Side chains at the interface of a minibinder and a gp53-like tail fiber domain

The binder covered the edge of a beta sheet near the target's N terminus, an adjoining patch of aromatic and small polar residues, and the C-terminal tail. The target was the gp53-like C-terminal domain of a putative tail fiber protein from Bacteroides, and the binder was a 94-residue miniprotein. All structures and binding effects described here were computed, and would need experiments to confirm them.

Target sequence: MIQWGYGGGYSGATNYFFSTSFLNTYYSISMCAEYAVTAESVVLCPYINTKATTYFKGGMTYTSGNVVYPTSWKFFWIAIGRWK

Starting binder sequence: GVTVVIRVTKDGVETEEDADDDDPDEKRYAKRFAKQAENSAKQILKQFPNATIDVTLVVRKKGTIITAETEYIIKDGGKELVLHNHVLLDLDDN

The predicted pose of the binder on its target:
């Protein structure tokens, strides 16, 4: 089973729900920022806080002045795993 | 395919379904995916209690493949956020 989506708009770790559950939490997930280049001093990094069968919890961060900040930056995600 | 339109607010849930064929698998998975989409919209509403969440779900079967696309339009205080997610599964595969 493959699921994919468009996320972001929230600052901080957020639940992004699947259209249907995976069998277990062993599914693979990948995330990519909508735009790779925003400013020379900004690096957009995805993170996952929690994997569940019905959602993942995560979002985007950036680093500025050696500090990591959560961001509402939009991103694409893809999840692949068993459904039965 | 089957199209399901759901509106979720603090006042309740309104659902409308339209099917252009009688495929039993499309109807079964549309019901399942619509329930999950409604539950997802209710979780968004807990975070944004005054929002309106409009969900559009389209479910199609081609051979043994079920596909669905879901769009969430979240309106709160004059701001709008669009989220979407998709699924592809094979009825004959795990």
């Amino acid at each position: 089973m493959i699921q994919w989506g468009y996320g972001g708009g929230y600052s901080g770790a957020t639940n992004y729900f699947f259209s249907t559950s995976f069998l277990n939490t062993y599914y693979s997930i990948s995330m990519c920022a909508e735009y790779a280049v925003t400013a020379e001093s900004v690096v957009l990094c995805p993170y996952i806080n929690t994997k569940a069968t019905t959602y993942f919890k995560g979002g985007m961060t950036y680093t500025s002045g050696n500090v990591v900040y959560p961001t509402s930056w939009k991103f694409f995600w893809i999840a692949i795993g068993r459904w039965k | 395919g089957v199209t399901v339109v759901i509106r979720v607010t603090k006042d309740g849930v309104e659902t409308e379904e339209d099917a252009d064929d009688d495929d039993p698998d499309e109807k079964r998975y549309a019901k399942r995916f619509a329930k999950q989409a409604e539950n997802s919209a209710k979780q968004i509403l807990k975070q944004f209690p005054n929002a309106t969440i409009d969900v559009t779900l389209v479910v199609r079967k081609k051979g043994t493949i079920i596909t669905a696309e879901t769009e969430y339009i979240i309106k709160d205080g004059g701001k709008e956020l669009v989220l979407h997610n998709h699924v592809l599964l094979d009825l004959d595969d795990n």

In the starting model, the binder's strand 5 paired with the target's sheet, its H84, H86 and L88 making backbone hydrogen bonds to target Y6, W4 and I2. Binder helix 1 lay across target F17 to T20, and the binder's closing loop met target W83 and K84. Each round made substitutions in the incumbent, the best binder so far.

Round 1 changed Q to I at position 43, L to V at position 81 and L to F at position 83, and the predicted effect was stronger binding. On strand 5, the old L83 had touched target G7, whereas the new ring reached target Y10, T14 and Y16. V81 kept target G9 and Y10 but left K74. In helix 1, I43 gave target F17 a nonpolar partner in place of an amide. Better coverage of these aromatics was a plausible cause, and all three substitutions were carried forward.

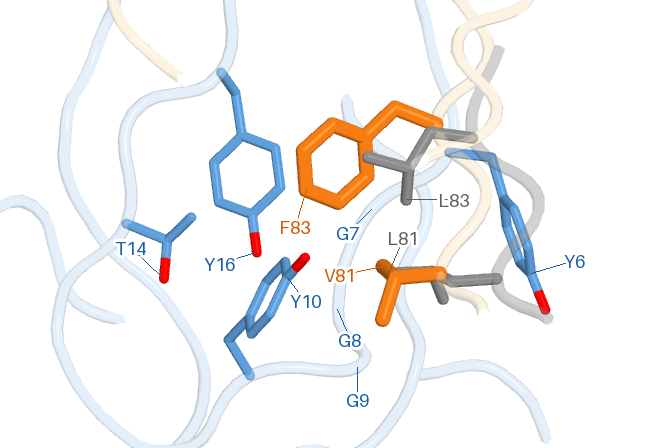
L to F at position 83 and L to V at position 81 near target G9, Y10 and Y16, with old side chains gray, new ones orange and target residues blue. Only one of the repeated predictions is pictured each time, with dashes for its possible hydrogen bonds; the text goes by what most predictions agree on, which may be fewer bonds.

Round 2 combined N to R at position 85 with D to S at position 93, and affinity was estimated to be far lower than the incumbent's. N85, on strand 5, had hydrogen bonded to target S19 and the backbone of F17. Arginine reached target Y16 but lost the S19 bond, perhaps being too long for a site that suited a short amide. Loop residue S93 kept the backbone bond to target W83.

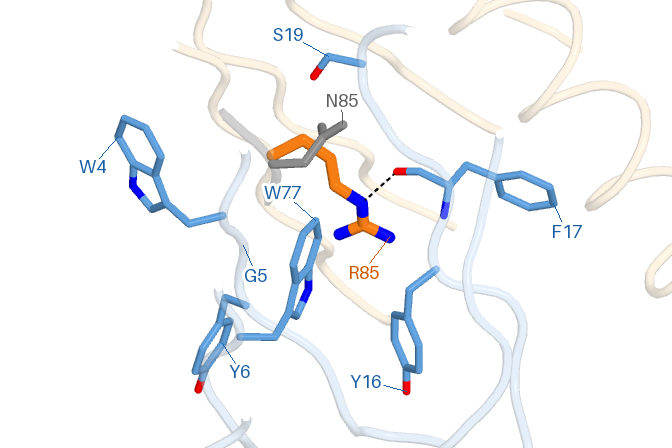
N to R at position 85, with target Y16, F17, S19 and W77.

In round 3, L to A at position 88 and D to F at position 93 had essentially no effect on predicted binding, so the incumbent stayed. A88 still paired with target I2 and touched W4, and F93 still bonded to target W83. These hydrogen bonds used the binder's backbone, which may explain the tolerance for such different side chains.

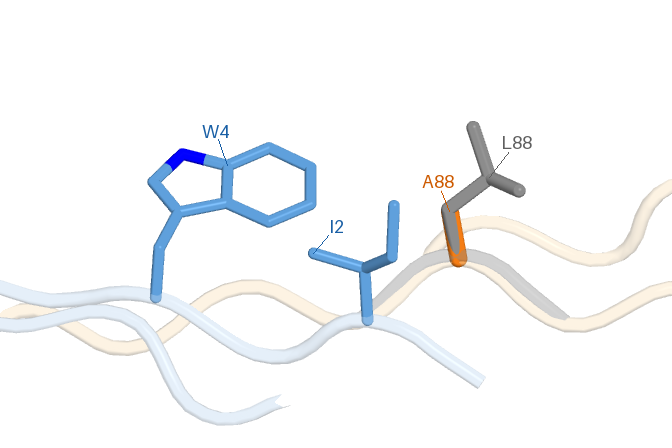
L to A at position 88, beside target I2 and W4.

Round 4 changed Y to N at position 29, F to G at position 48 and L to Y at position 91, with weaker binding the expected result. Glycine removed the loop's ring from target Y10, and helix position 29 lost its faint contact with target W83. Y91 gained contact with that tryptophan, but binder N94 lost its backbone bond to it. Uncovering target Y10 or disturbing the tail could each have contributed, and the variant was dropped.

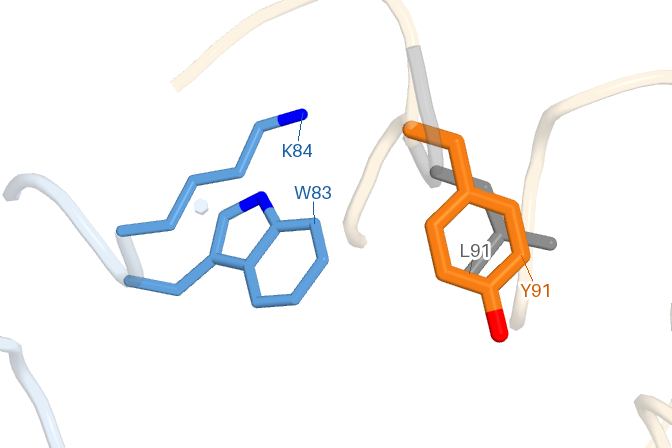
L to Y at position 91, with target W83 and K84.

The round 5 variant, with Q to L at position 36 and L to I at position 88, had an estimated affinity close to the incumbent's and was not kept. In helix 1, leucine could not repeat glutamine's hydrogen bond to the backbone of target F18, and rested against target T20 and T54. I88 preserved the strand pairing and leaned on target I2 as well as W4. Added nonpolar contact may have offset the lost bond.

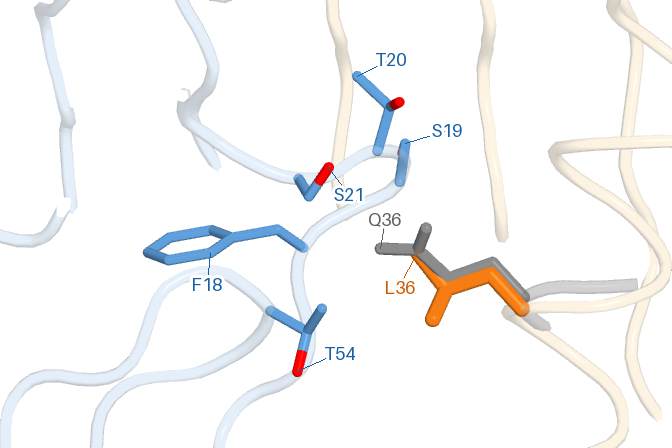
Q to L at position 36, near target F18, S19, T20 and T54.

In round 6, F to H at position 48 and V to I at position 58 improved predicted binding, and both entered the incumbent. H48 lay against target Y10 as phenylalanine had, while position 58, on strand 3, had no lasting target contact before or after. The contacts did not explain the gain.

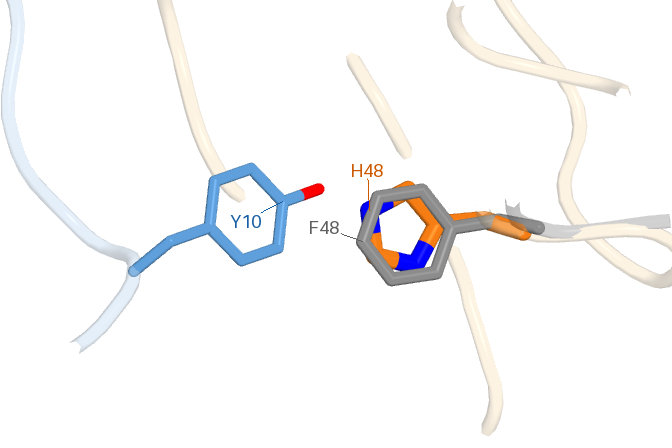
F to H at position 48, beside target Y10.

Round 7 changed N to F at position 85, L to E at position 88 and L to F at position 89, and the computed effect was much weaker binding. F85 sat among target Y16, F17 and W77, but the hydrogen bonds to target F17 and S19 were gone. Charged E88 lost contact with target W4, while F89 kept M1 and W83 of the target. Extra aromatic contact apparently could not repay these losses along strand 5.

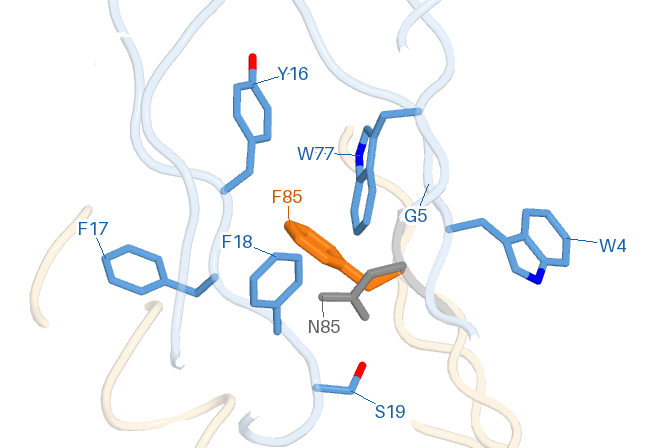
N to F at position 85, among target Y16, F17, S19 and W77.

Round 8 paired Q to R at position 36 with F to L at position 83, and estimated affinity stayed near that of the incumbent, which was retained. R36 touched target T20 without bonding to F18. L83 traded target Y10 for G7 and kept Y16. Unless the two substitutions offset each other, the ring at position 83 was not essential to the gain in round 1.

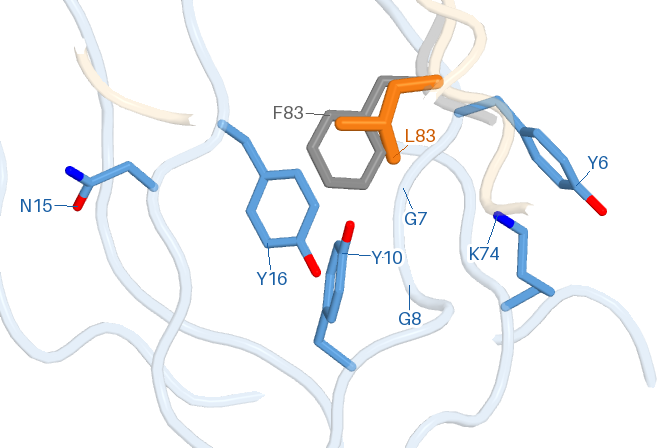
F to L at position 83, with target G7, Y10 and Y16.

In round 9, F to L at position 33, V to S at position 81 and L to A at position 89 greatly weakened modelled binding. S81 replaced nonpolar contact at target G9 and Y10 with a hydrogen bond to that tyrosine. L33 still met target T20, and A89 still met target M1 and W83, but both had less surface to bury. Binder N85 also lost target S19 and W77, so the damage seemed to spread beyond the substituted sites.

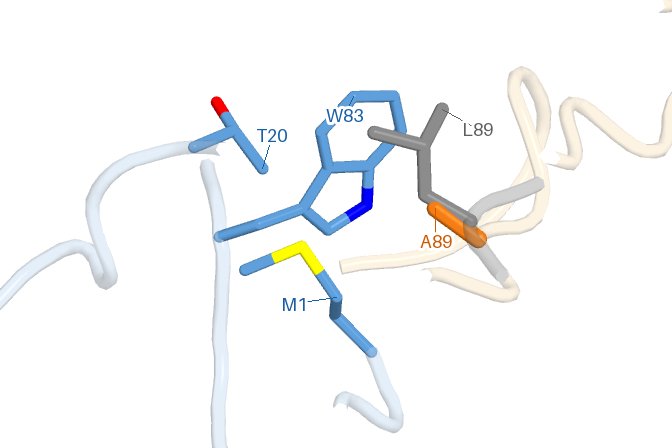
L to A at position 89, near target M1, T20 and W83.

Round 10 changed Q to N at position 36, H to W at position 84 and V to L at position 87, and binding was predicted to get stronger. H84 had touched only target Y6, whereas the broader tryptophan spread over target W4, G5, Y6 and F76 with the strand pairing intact. L87 added target T20 to valine's contacts, and N36 shifted the helix's hydrogen bond from the backbone of target F18 to that of S19. Any of these could have helped, and all three were carried forward.

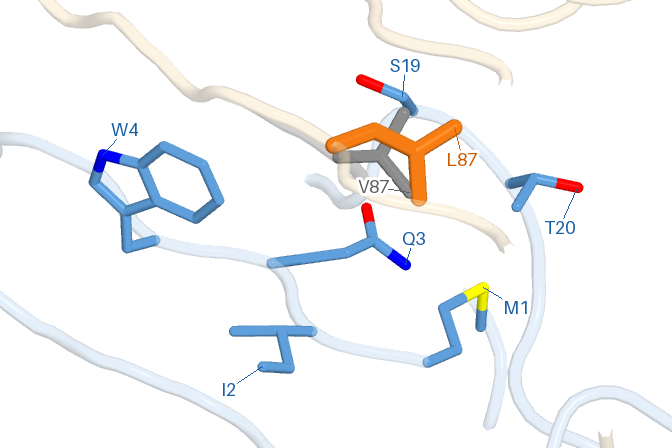
V to L at position 87, with target M1, Q3, S19 and T20.

The round 11 variant carried A to R at position 68, L to F at position 91 and D to N at position 93, and its estimated affinity was far below the incumbent's. On strand 4, alanine had only grazed target S19, while arginine hydrogen bonded to it. However, F91 lost leucine's contact with target W83, binder F33 left target T20, and binder W84 left target W4. N93 kept its backbone bond. The bulky arginine may have crowded an already occupied patch.

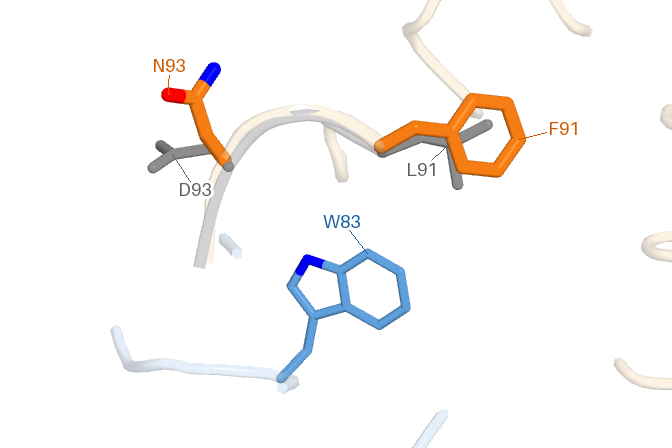
L to F at position 91 and D to N at position 93, beside target W83.

In round 12, V to L at position 81 and L to Y at position 89 weakened predicted binding. Both strand residues kept their partners, target G9 and Y10 for L81 and target M1 and W83 for Y89. Binder L91 slipped off that tryptophan, possibly displaced by the new tyrosine, but the contacts offered little further explanation.

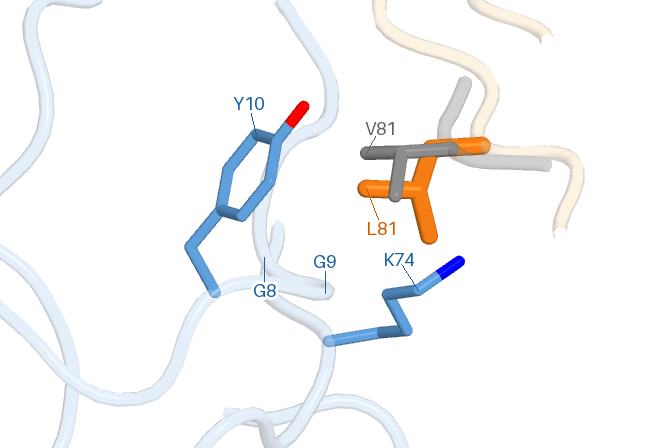
V to L at position 81, near target G9, Y10 and K74.

Round 13 changed N to Y at position 85, L to Q at position 87 and L to F at position 88, and the expected effect was much weaker binding. Y85 reached target Y16 and bonded to the F17 backbone, but gave up target S19. Q87 made new hydrogen bonds to target T20, and F88 kept leucine's contacts. As in rounds 2 and 7, a large residue at position 85 and the loss of its serine partner accompanied a steep fall.

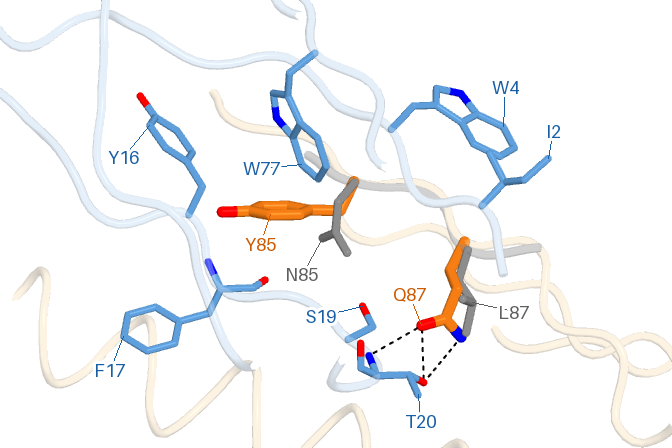
L to Q at position 87 and N to Y at position 85, with target Y16, S19, T20 and W77.

Round 14 combined F to Y at position 33, I to T at position 43 and I to R at position 74, and affinity was estimated to be lower than the incumbent's. Y33 and T43 stayed on target T20 and F17, though each was more polar than before. R74, on strand 4, only brushed target G9 and Y10, yet binder K79 lost its bond to that glycine, and binder V81 and F83 lost the tyrosine. Loosening around this target loop was a plausible cause.

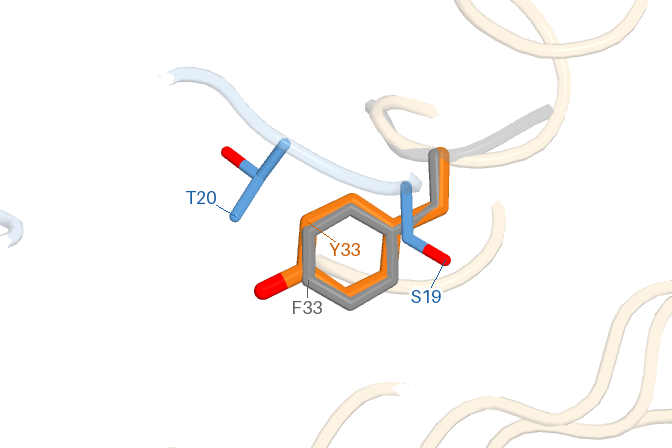
F to Y at position 33, beside target S19 and T20.

In round 15, F to H at position 33, I to M at position 43 and L to I at position 91 weakened computed binding. H33 kept target T20 and added hydrogen bonds to S19, and M43 remained on target F17. I91 lost contact with target W83, suggesting that leucine's shape fitted there better. Once more, added hydrogen bonds did not ensure a gain.

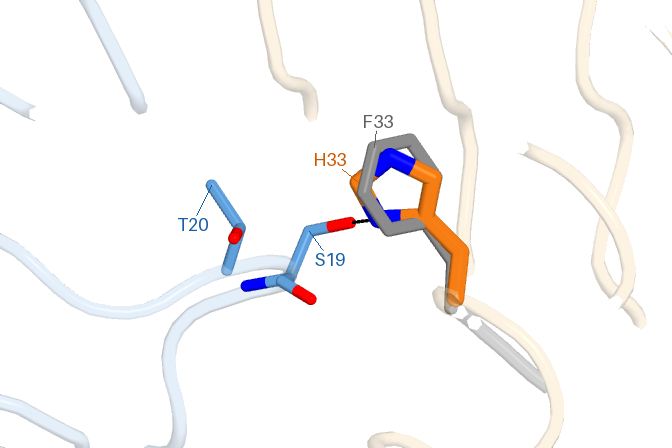
F to H at position 33, with target S19 and T20.

Round 16 changed T to I at position 15, W to L at position 84 and L to V at position 87, leaving predicted binding about the same and the incumbent in place. Position 15, on strand 2, stayed out of the interface. L84 retained only target Y6 and V87 lost target T20, while binder N85 gained contacts along target F17 to S19. Either those compensated, or the larger side chains from round 10 mattered less than their contacts suggested.

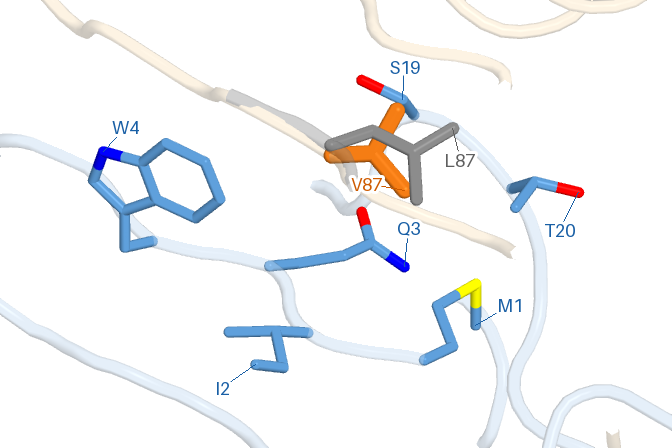
L to V at position 87, near target M1, Q3, S19 and T20.

The round 17 variant, with S to E at position 40 and L to I at position 89, had a lower estimated affinity than the incumbent. Both residues kept their partners, target F17 for E40 in the helix and target M1 and W83 for I89, so the contacts gave no clear reason. A charge beside the phenylalanine ring, or altered branching beside the tryptophan, might have been unfavorable.

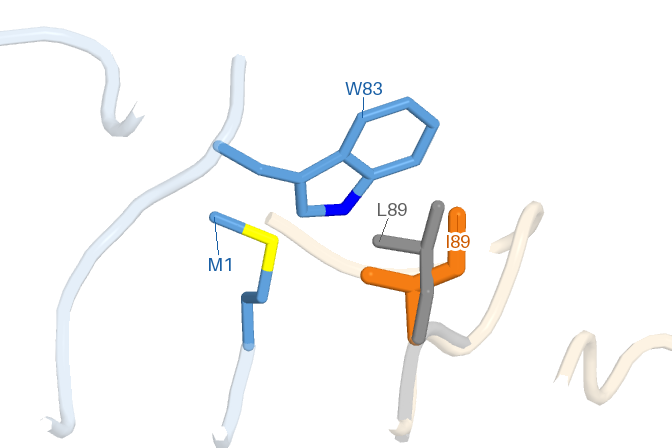
L to I at position 89, with target M1 and W83.

The best design was the one from round 10, which was predicted to bind far better than the start. It carried I43, V81 and F83 from round 1, H48 and I58 from round 6, and its own N36, W84 and L87.

Final binder sequence: GVTVVIRVTKDGVETEEDADDDDPDEKRYAKRFAKNAENSAKIILKQHPNATIDVTLIVRKKGTIITAETEYIIKDGGKEVVFWNHLLLDLDDN

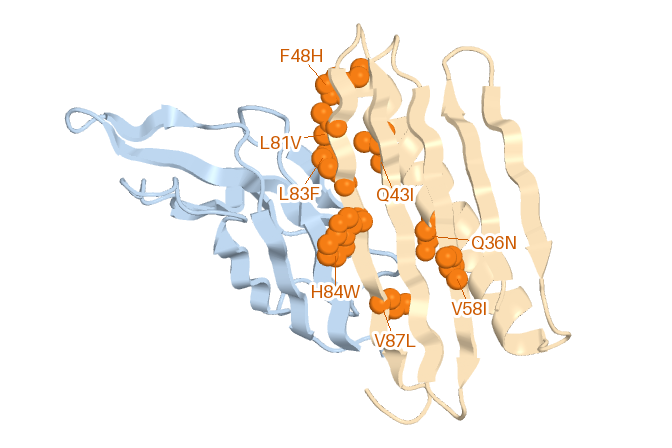
The whole final complex, with the target pale blue, the binder pale orange and side chains that differ from the start as orange spheres.

Because substitutions always came in groups, preferences at single positions remained inferences. The predictions favored a binder strand paired with the target's edge through positions 84, 86 and 88, with a small amide at position 85 to hydrogen bond to target S19. Around this core they favored mostly nonpolar coverage: V81, F83 and a ring at position 48 around target Y10, I43 and a small S40 on target F17, F33 on target T20, and leucines at positions 89 and 91 against target W83. The best design had N36, W84 and L87, although other residues at those positions, and at 83, 88 and 93, appeared without a clear predicted cost.

The predictions disfavored every variant with a large residue at position 85, and every one that replaced F33, L89 or L91. They also went against designs with glycine at position 48, serine at position 81 or a new charge at position 40, 68, 74 or 88. Overall, they favored keeping the target's aromatic residues covered over adding hydrogen bonds at the expense of that coverage.